User: The target is Protein ApaG from Colwellia: MKENSTLSTVESNAIGYDISVSVKTEYIAAQLIENEKNYVFSYTISITNNSNKSVKLLSRYWLITDGDNNTSTVAGEGVIGKQPIIAPENTYTYTSGCILKTPVGTMQGHYQMLSDDRDLQQVEIPVFGLAQPNILN

The starting minibinder is: GKSLKEQAEEVLEEAKKVNKEEAIQILFKFLIKLLLEIQKEDTPEAHNEFEMFMHVLLQILKEEDPEEFIKEMIKLDKEEVEFQ

Predicted structure:
């Protein structure tokens, strides 16, 4: 029973077959800011390096679409202020969040990763959903 | 004018002075401002401030009891008073 949250998990295989990404989402809260509702969601990303080389997470890109089909993008270096190096067989997990003007929406995107032999690889994250559970508050 | 970092520090100072619900509103308002600034000019600094404020907001919104934060603040005050 999750009163104000929905857990959703998206598993996807990265292009290149050596990096696995899983996503777990949660509805956190709704806030009224200047007479507009804002819906906060968290997403927890787990990135597993199944290769025999270390990879460095260089940058992130997100395409965010809300329930009214408005889109926005987020692009930046690293994640949560870090460019983690993920050793072979290790998993790096972090949590971040987004704010929507609607109680539902989607995210999709990719990471750019650099292996220790200098190969640049784009790791795709297929679309995943964000939804407020059945709450009217 | 003030930099985004200076503005962020001022917002955190104001959020500390008010109750939890008001702090949430203050933090949310600044997060919205950061999103608008990013739409105008996408910079690493603006993204860093957004993620930092989002991290703080998520902690406050998820905590049912801010006891650990209050205890830490009381501890710091006690150390200053104990100088007596």

Expert: All structures and outcomes here are computed predictions of the binding interface, not measurements.

User: In the first trial, how does the binder's Met54Phe variant bind compared with the starting baseline?

Expert: It is predicted to bind more weakly. Met54, on helix 3, rests against target Val40, Gly97, Cys98 and Ile99. A rigid ring may fit less easily in this setting, but the variant has no reliable pose to show it.

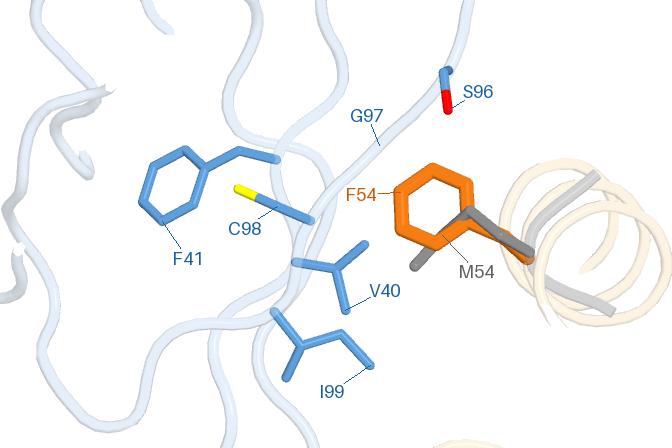
Met54Phe overlaid on the earlier pose near target Val40, Gly97 and Ile99, with the old side chain gray, the new one orange and target residues blue. In every panel, a dashed line is a polar contact in that particular model; only those that persist from model to model count as bonds in the text.

User: Would Phe28Asn bind less well than the baseline?

Expert: Yes, far less well, by prediction. On helix 2, Phe28 covers target Gln31, Ile33, Asn38, Val40 and Ile99. The variant cannot be placed confidently; small, polar asparagine probably cannot cover this partly hydrophobic patch.

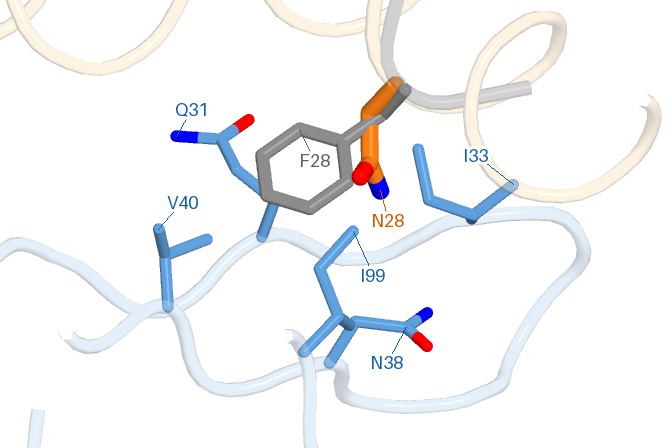
Phe28Asn on the earlier pose, beside target Gln31, Ile33 and Val40.

User: Say whether His47Val, Glu51Thr and Leu61Trp together raise binding.

Expert: They don't; they lower predicted binding sharply. Along helix 3, His47 touches target Val74 and Leu61 touches target Ile28, while Glu51 forms a salt bridge with target Arg60 and a hydrogen bond to the target's Ile80 backbone. Losing that charge may matter, but the pose is uncertain and no substitution is isolated.

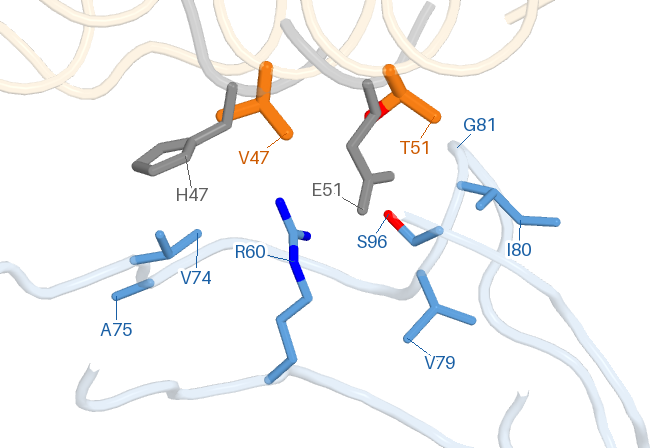
Glu51Thr and His47Val on the earlier pose, near target Arg60, Val74 and Ile80.

User: Could Leu31Phe boost affinity?

Expert: No, it is expected to reduce it. Leu31, on helix 2, leans on target Ile99. Phenylalanine may be too bulky there, though its contacts cannot be reliably modelled.

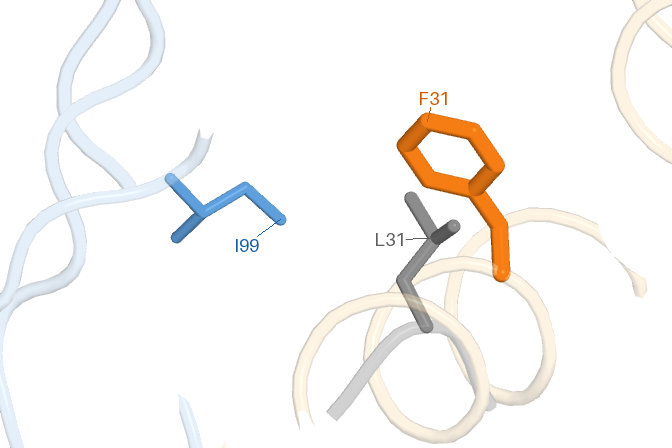
Leu31Phe on the earlier pose, beside target Ile99.

User: Does combining Leu31Met, Phe50Ile and Glu51Arg favour binding or disfavour it?

Expert: It strongly disfavours predicted binding. In the baseline, Leu31 meets target Ile99, Phe50 grazes target Gly97 and Glu51 pairs with target Arg60. Two facing arginines could repel, but with three changes and no dependable pose, that remains an inference.

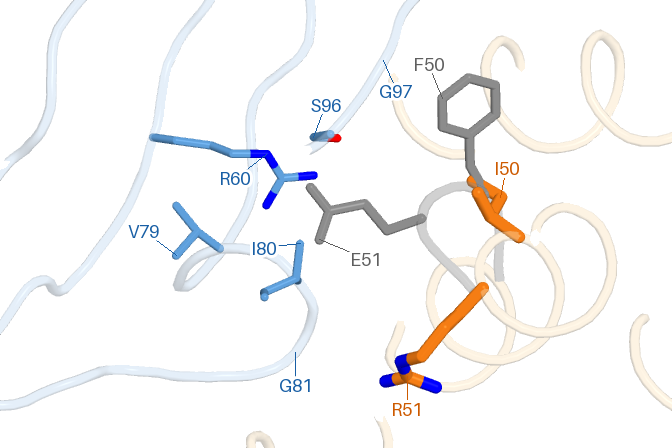
Glu51Arg and Phe50Ile on the earlier pose, near target Arg60, Ile80 and Gly97.

User: Does His47Asn leave affinity unchanged?

Expert: No, predicted affinity increases greatly. Asn47 keeps histidine's contact with target Val74, adds a hydrogen bond to the target's Ala75 backbone, and bonds through its own backbone to target Arg60. The short amide seems well suited to this strand's exposed backbone. Elsewhere, binder Lys29 gains contact with target Gln31 and Ile33. This becomes the baseline.

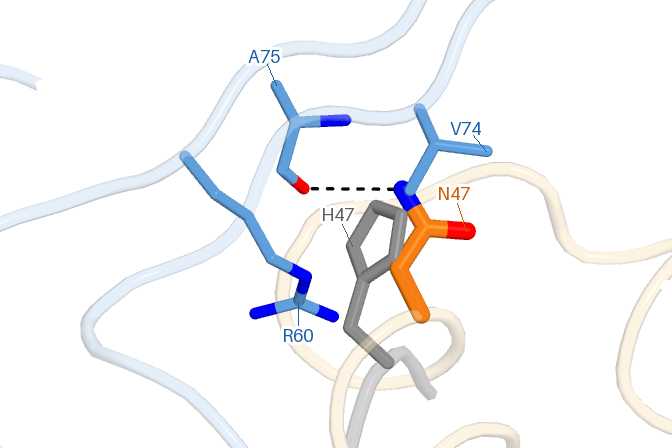
His47Asn with target Arg60, Val74 and Ala75.

User: Describe how a variant with Leu36Tyr, Asn47Arg and Met54Glu compares with that baseline.

Expert: It is modelled as binding much more weakly, with no trustworthy pose. It replaces Leu36, which lies against target Ile33, Asn38 and Ile99, and the hydrogen-bonding Asn47. It also puts a charge where Met54 meets the hydrophobic target Val40 and Ile99. Any of these could contribute.

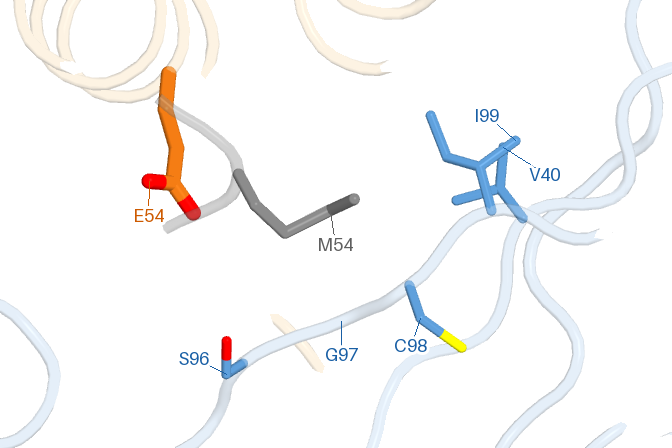
Met54Glu on the earlier pose, near target Val40, Cys98 and Ile99.

User: Would a variant with Asn19Ser, Pro44Ser and Met54Phe bind less well?

Expert: Yes, much less well in the prediction. Binder loop position 19 has no lasting target contact either way, Ser44 brushes target Ala75 and Gly76 as proline does, plus Glu77, and Phe54 keeps methionine's partners. The pose shifts, however, and binder Phe28 and Lys29 lose contacts, which may explain the drop.

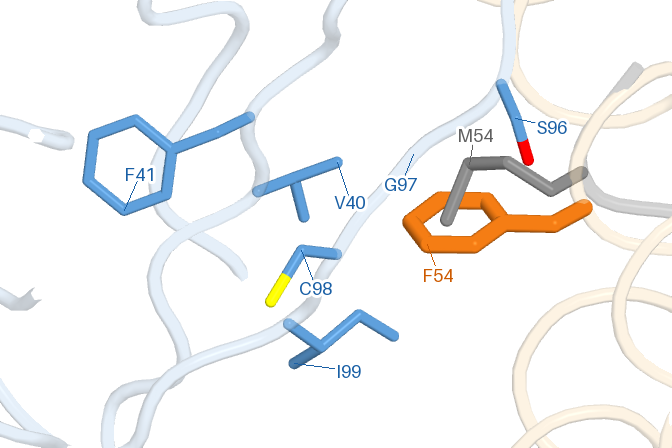
Met54Phe with target Val40, Gly97, Cys98 and Ile99.

User: Say whether Leu61Tyr raises binding.

Expert: It doesn't; it lowers computed binding. Leu61 only grazes target Ile28, whereas tyrosine lies against target Ile28 and Ala29 and hydrogen-bonds to target Gln31. But the binder shifts and its helix 2 contacts rearrange, perhaps outweighing the local gain.

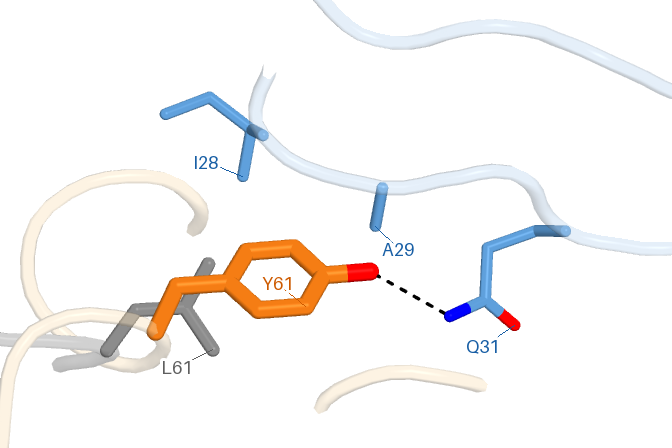
Leu61Tyr with target Ile28, Ala29 and Gln31.

User: Could Ile32Val, Met54Phe and Ile60Val together boost affinity?

Expert: Yes, they are predicted to boost it, and all three enter the baseline. Of isoleucine's target partners, Gln31, Ile33, Val40 and Ile99, Val32 keeps only Gln31. Phe54 trades target Cys98 and Ile99 for Ser42 and Ser96, and binder His55 gains a hydrogen bond to the target's Thr95 backbone. Binder position 60 stays off the interface. Since the earlier Met54Phe variants lose ground, the smaller Val32 may make room for the ring, though no trial isolates this.

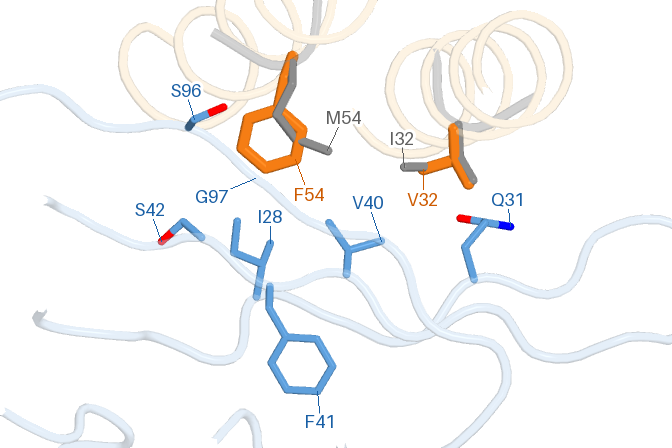
Met54Phe and Ile32Val with target Gln31, Val40, Ser42 and Ser96.

User: Does Phe28His favour binding or disfavour it?

Expert: It heavily disfavours modelled binding. Phe28 now spans target Ile28, Ala29, Gln31 and Val40. Histidine keeps only target Gln31, adding a hydrogen bond to it, and the pose moves. As with asparagine, a polar side chain seems a poor replacement for the hydrophobic ring.

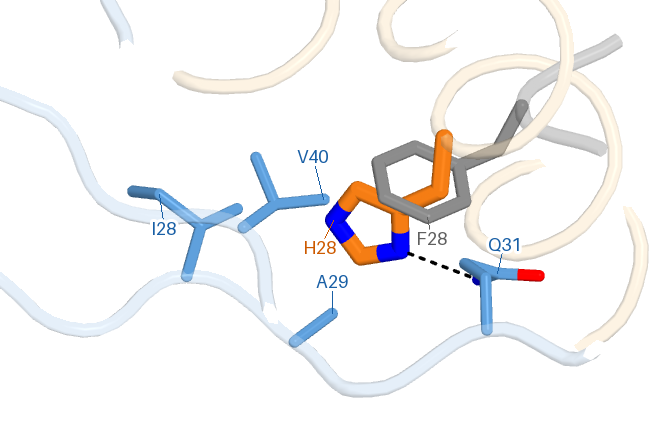
Phe28His with target Ile28, Ala29, Gln31 and Val40.

User: Do Gln39Lys, Asp42Asn and Met52Lys leave affinity intact?

Expert: Yes, predicted affinity is about the same, so the baseline stays. Lys39 and Asn42 turn glancing contacts into hydrogen bonds with the backbones of target Ile99 and Thr73, respectively, while Lys52 loses methionine's contact with target Ile80. These effects may cancel, or each may be small.

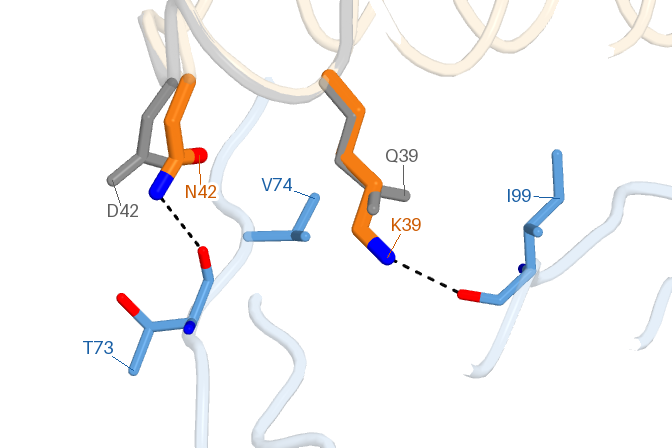
Asp42Asn and Gln39Lys with target Thr73, Val74 and Ile99.

User: How does Asp42Asn alone compare with the baseline?

Expert: It is predicted to bind about as well, and is not kept. This loop residue again goes from skimming target Thr73 to bonding with its backbone. The bond apparently adds little, perhaps because water serves equally well.

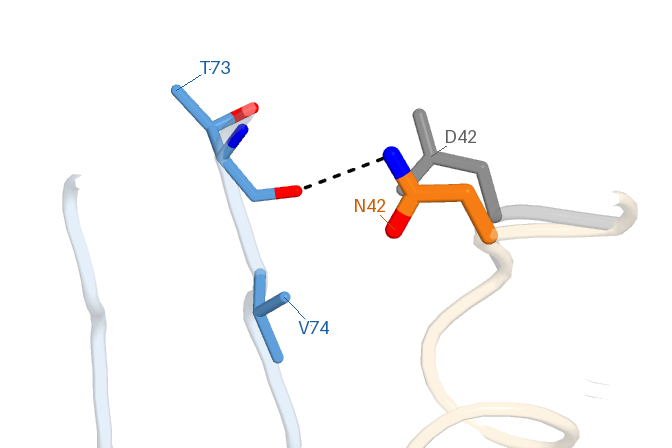
Asp42Asn with target Thr73 and Val74.

User: Would Asn47His bind less well than the baseline?

Expert: Yes, far less well, as modelled. Histidine retains the contact with target Val74 and the backbone bond to target Arg60, but loses the bond to target Ala75. The pose shifts and binder Phe28 sheds contacts. This reversal supports the idea that asparagine's bond helps position the binder.

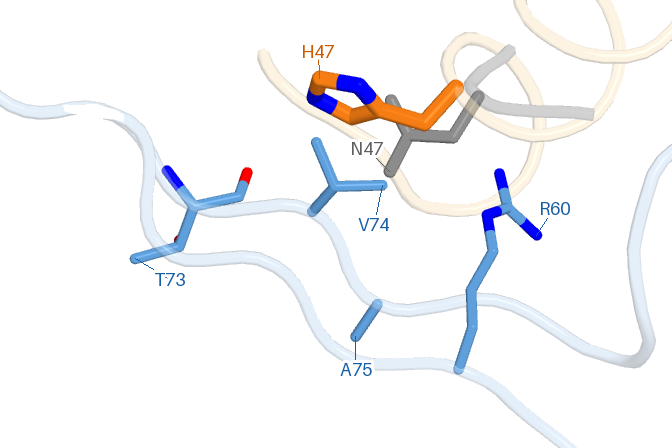
Asn47His with target Arg60, Val74 and Ala75.

User: Say whether Phe28Ile, Val32Leu and Asn48Gln raise binding.

Expert: They don't; computed binding falls steeply. Leu32 adds contact with target Ile33, but binder Ile28 reaches only target Gln31. Gln48 loses asparagine's hydrogen bonds to target Arg60 and the target's Glu77 backbone. Either loss could be responsible.

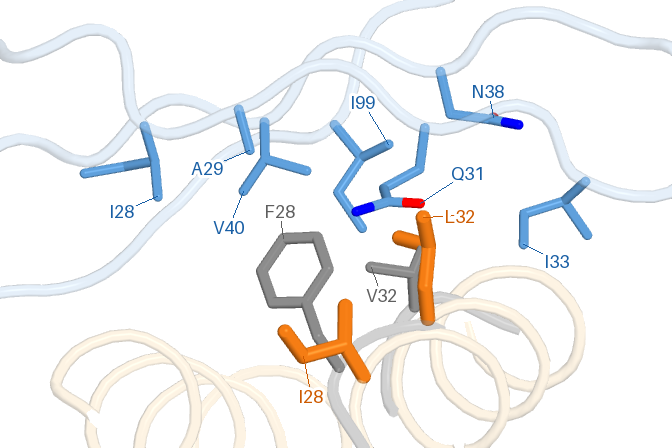
Val32Leu and Phe28Ile with target Ile28, Gln31, Ile33 and Val40.

User: Could Leu35Lys, Leu36Tyr and Phe50Leu boost affinity?

Expert: No, a large reduction is predicted. All three original side chains press against target Ile99. Lys35 only skims it, Tyr36 moves to target Lys101, and Leu50 has no stable target contact. Dismantling this hydrophobic cluster is the likely cost.

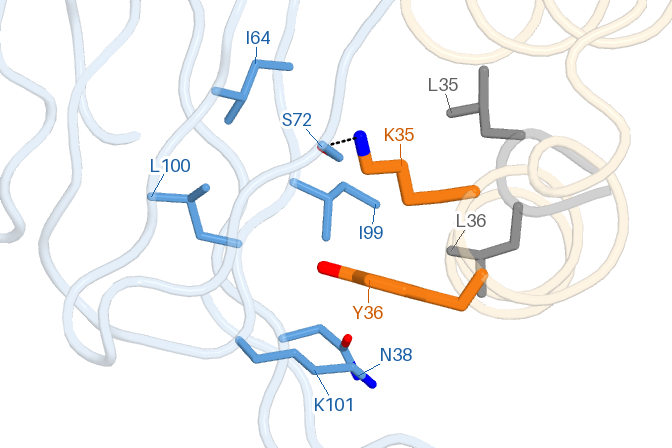
Leu36Tyr and Leu35Lys near target Asn38, Ile99 and Lys101, with the old binder overlaid on the new pose.

User: Does Asp77Met favour binding or disfavour it?

Expert: It strongly disfavours predicted binding. Neither side chain at this helix 4 position makes lasting contact with the target. Binder Phe28, Val32 and Lys33 lose some packing, but the contacts don't explain why.

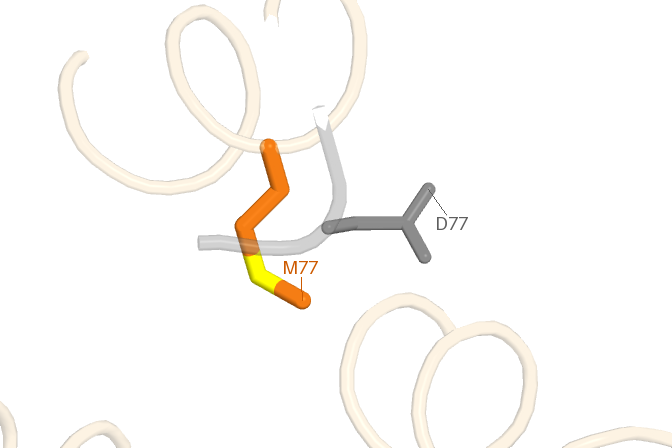
Asp77Met with the old binder overlaid on the new pose and no target residue close enough to draw.

User: Do Asn47Gln, Glu51Asp and Phe54Met leave affinity intact?

Expert: No, predicted affinity drops. Gln47 still bonds to target Ala75 but loses the backbone bond to target Arg60. Asp51 keeps the salt bridge but, perhaps being too short, misses the target's Ile80 backbone. Met54 returns from target Ser42 and Ser96 to Cys98 and Ile99. Binder Asn48 and His55 also lose bonds to the target backbone, suggesting a thinner polar network, though no single substitution can be blamed.

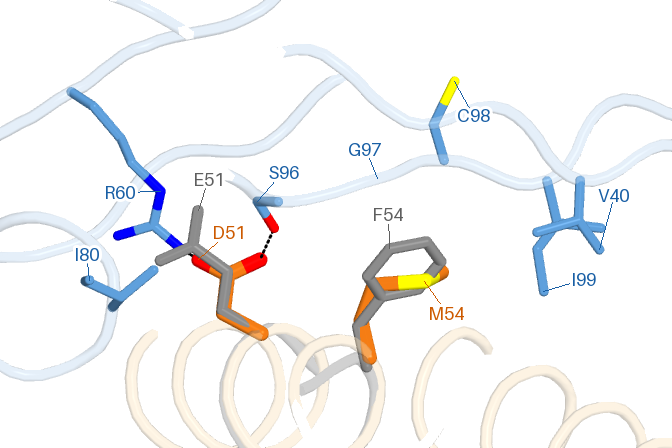
Phe54Met and Glu51Asp with target Val40, Arg60, Ile80 and Ser96.

User: Which design is best overall?

Expert: The baseline carrying Ile32Val, His47Asn, Met54Phe and Ile60Val, which has a confidently modelled interface and is predicted to bind far better than the start: GKSLKEQAEEVLEEAKKVNKEEAIQILFKFLVKLLLEIQKEDTPEANNEFEMFFHVLLQVLKEEDPEEFIKEMIKLDKEEVEFQ

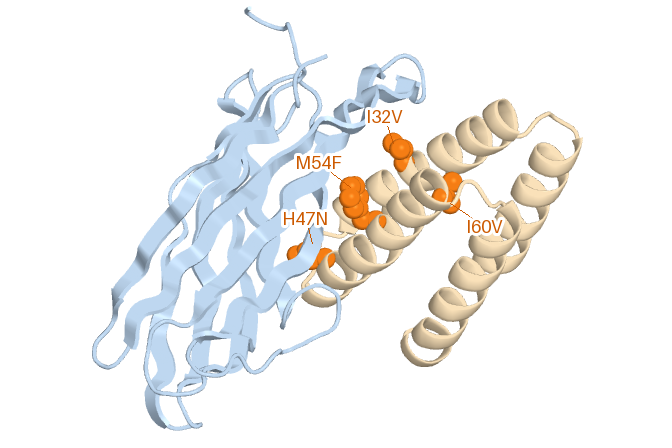
The whole final complex, with the target pale blue, the binder pale orange and side chains that differ from the start as orange spheres.

User: What does this target want from a binder?

Expert: The predictions favour hydrophobic cover beside a precise polar network. The cover comes from binder Phe28 over target Ile28, Ala29, Gln31 and Val40, and from binder Leu35, Leu36 and Phe50 around target Ile99. Binder position 54 suits a nonpolar side chain, with phenylalanine favoured only alongside Val32 and Val60.

In the network, the clearest preference is for binder Asn47, bonding to the target's Ala75 backbone. Binder Asn48 and Glu51 engage target Arg60 and nearby backbone, and appear worth keeping, though they are only changed in combinations.

The predictions argue against polar residues at binder position 28, histidine at 47, phenylalanine at 31, tyrosine at 61 and methionine at the distant 77, and less directly against charges at 35 or 54 and a positive charge at 51. An extra hydrogen bond alone does not assure a predicted gain, especially when the pose shifts.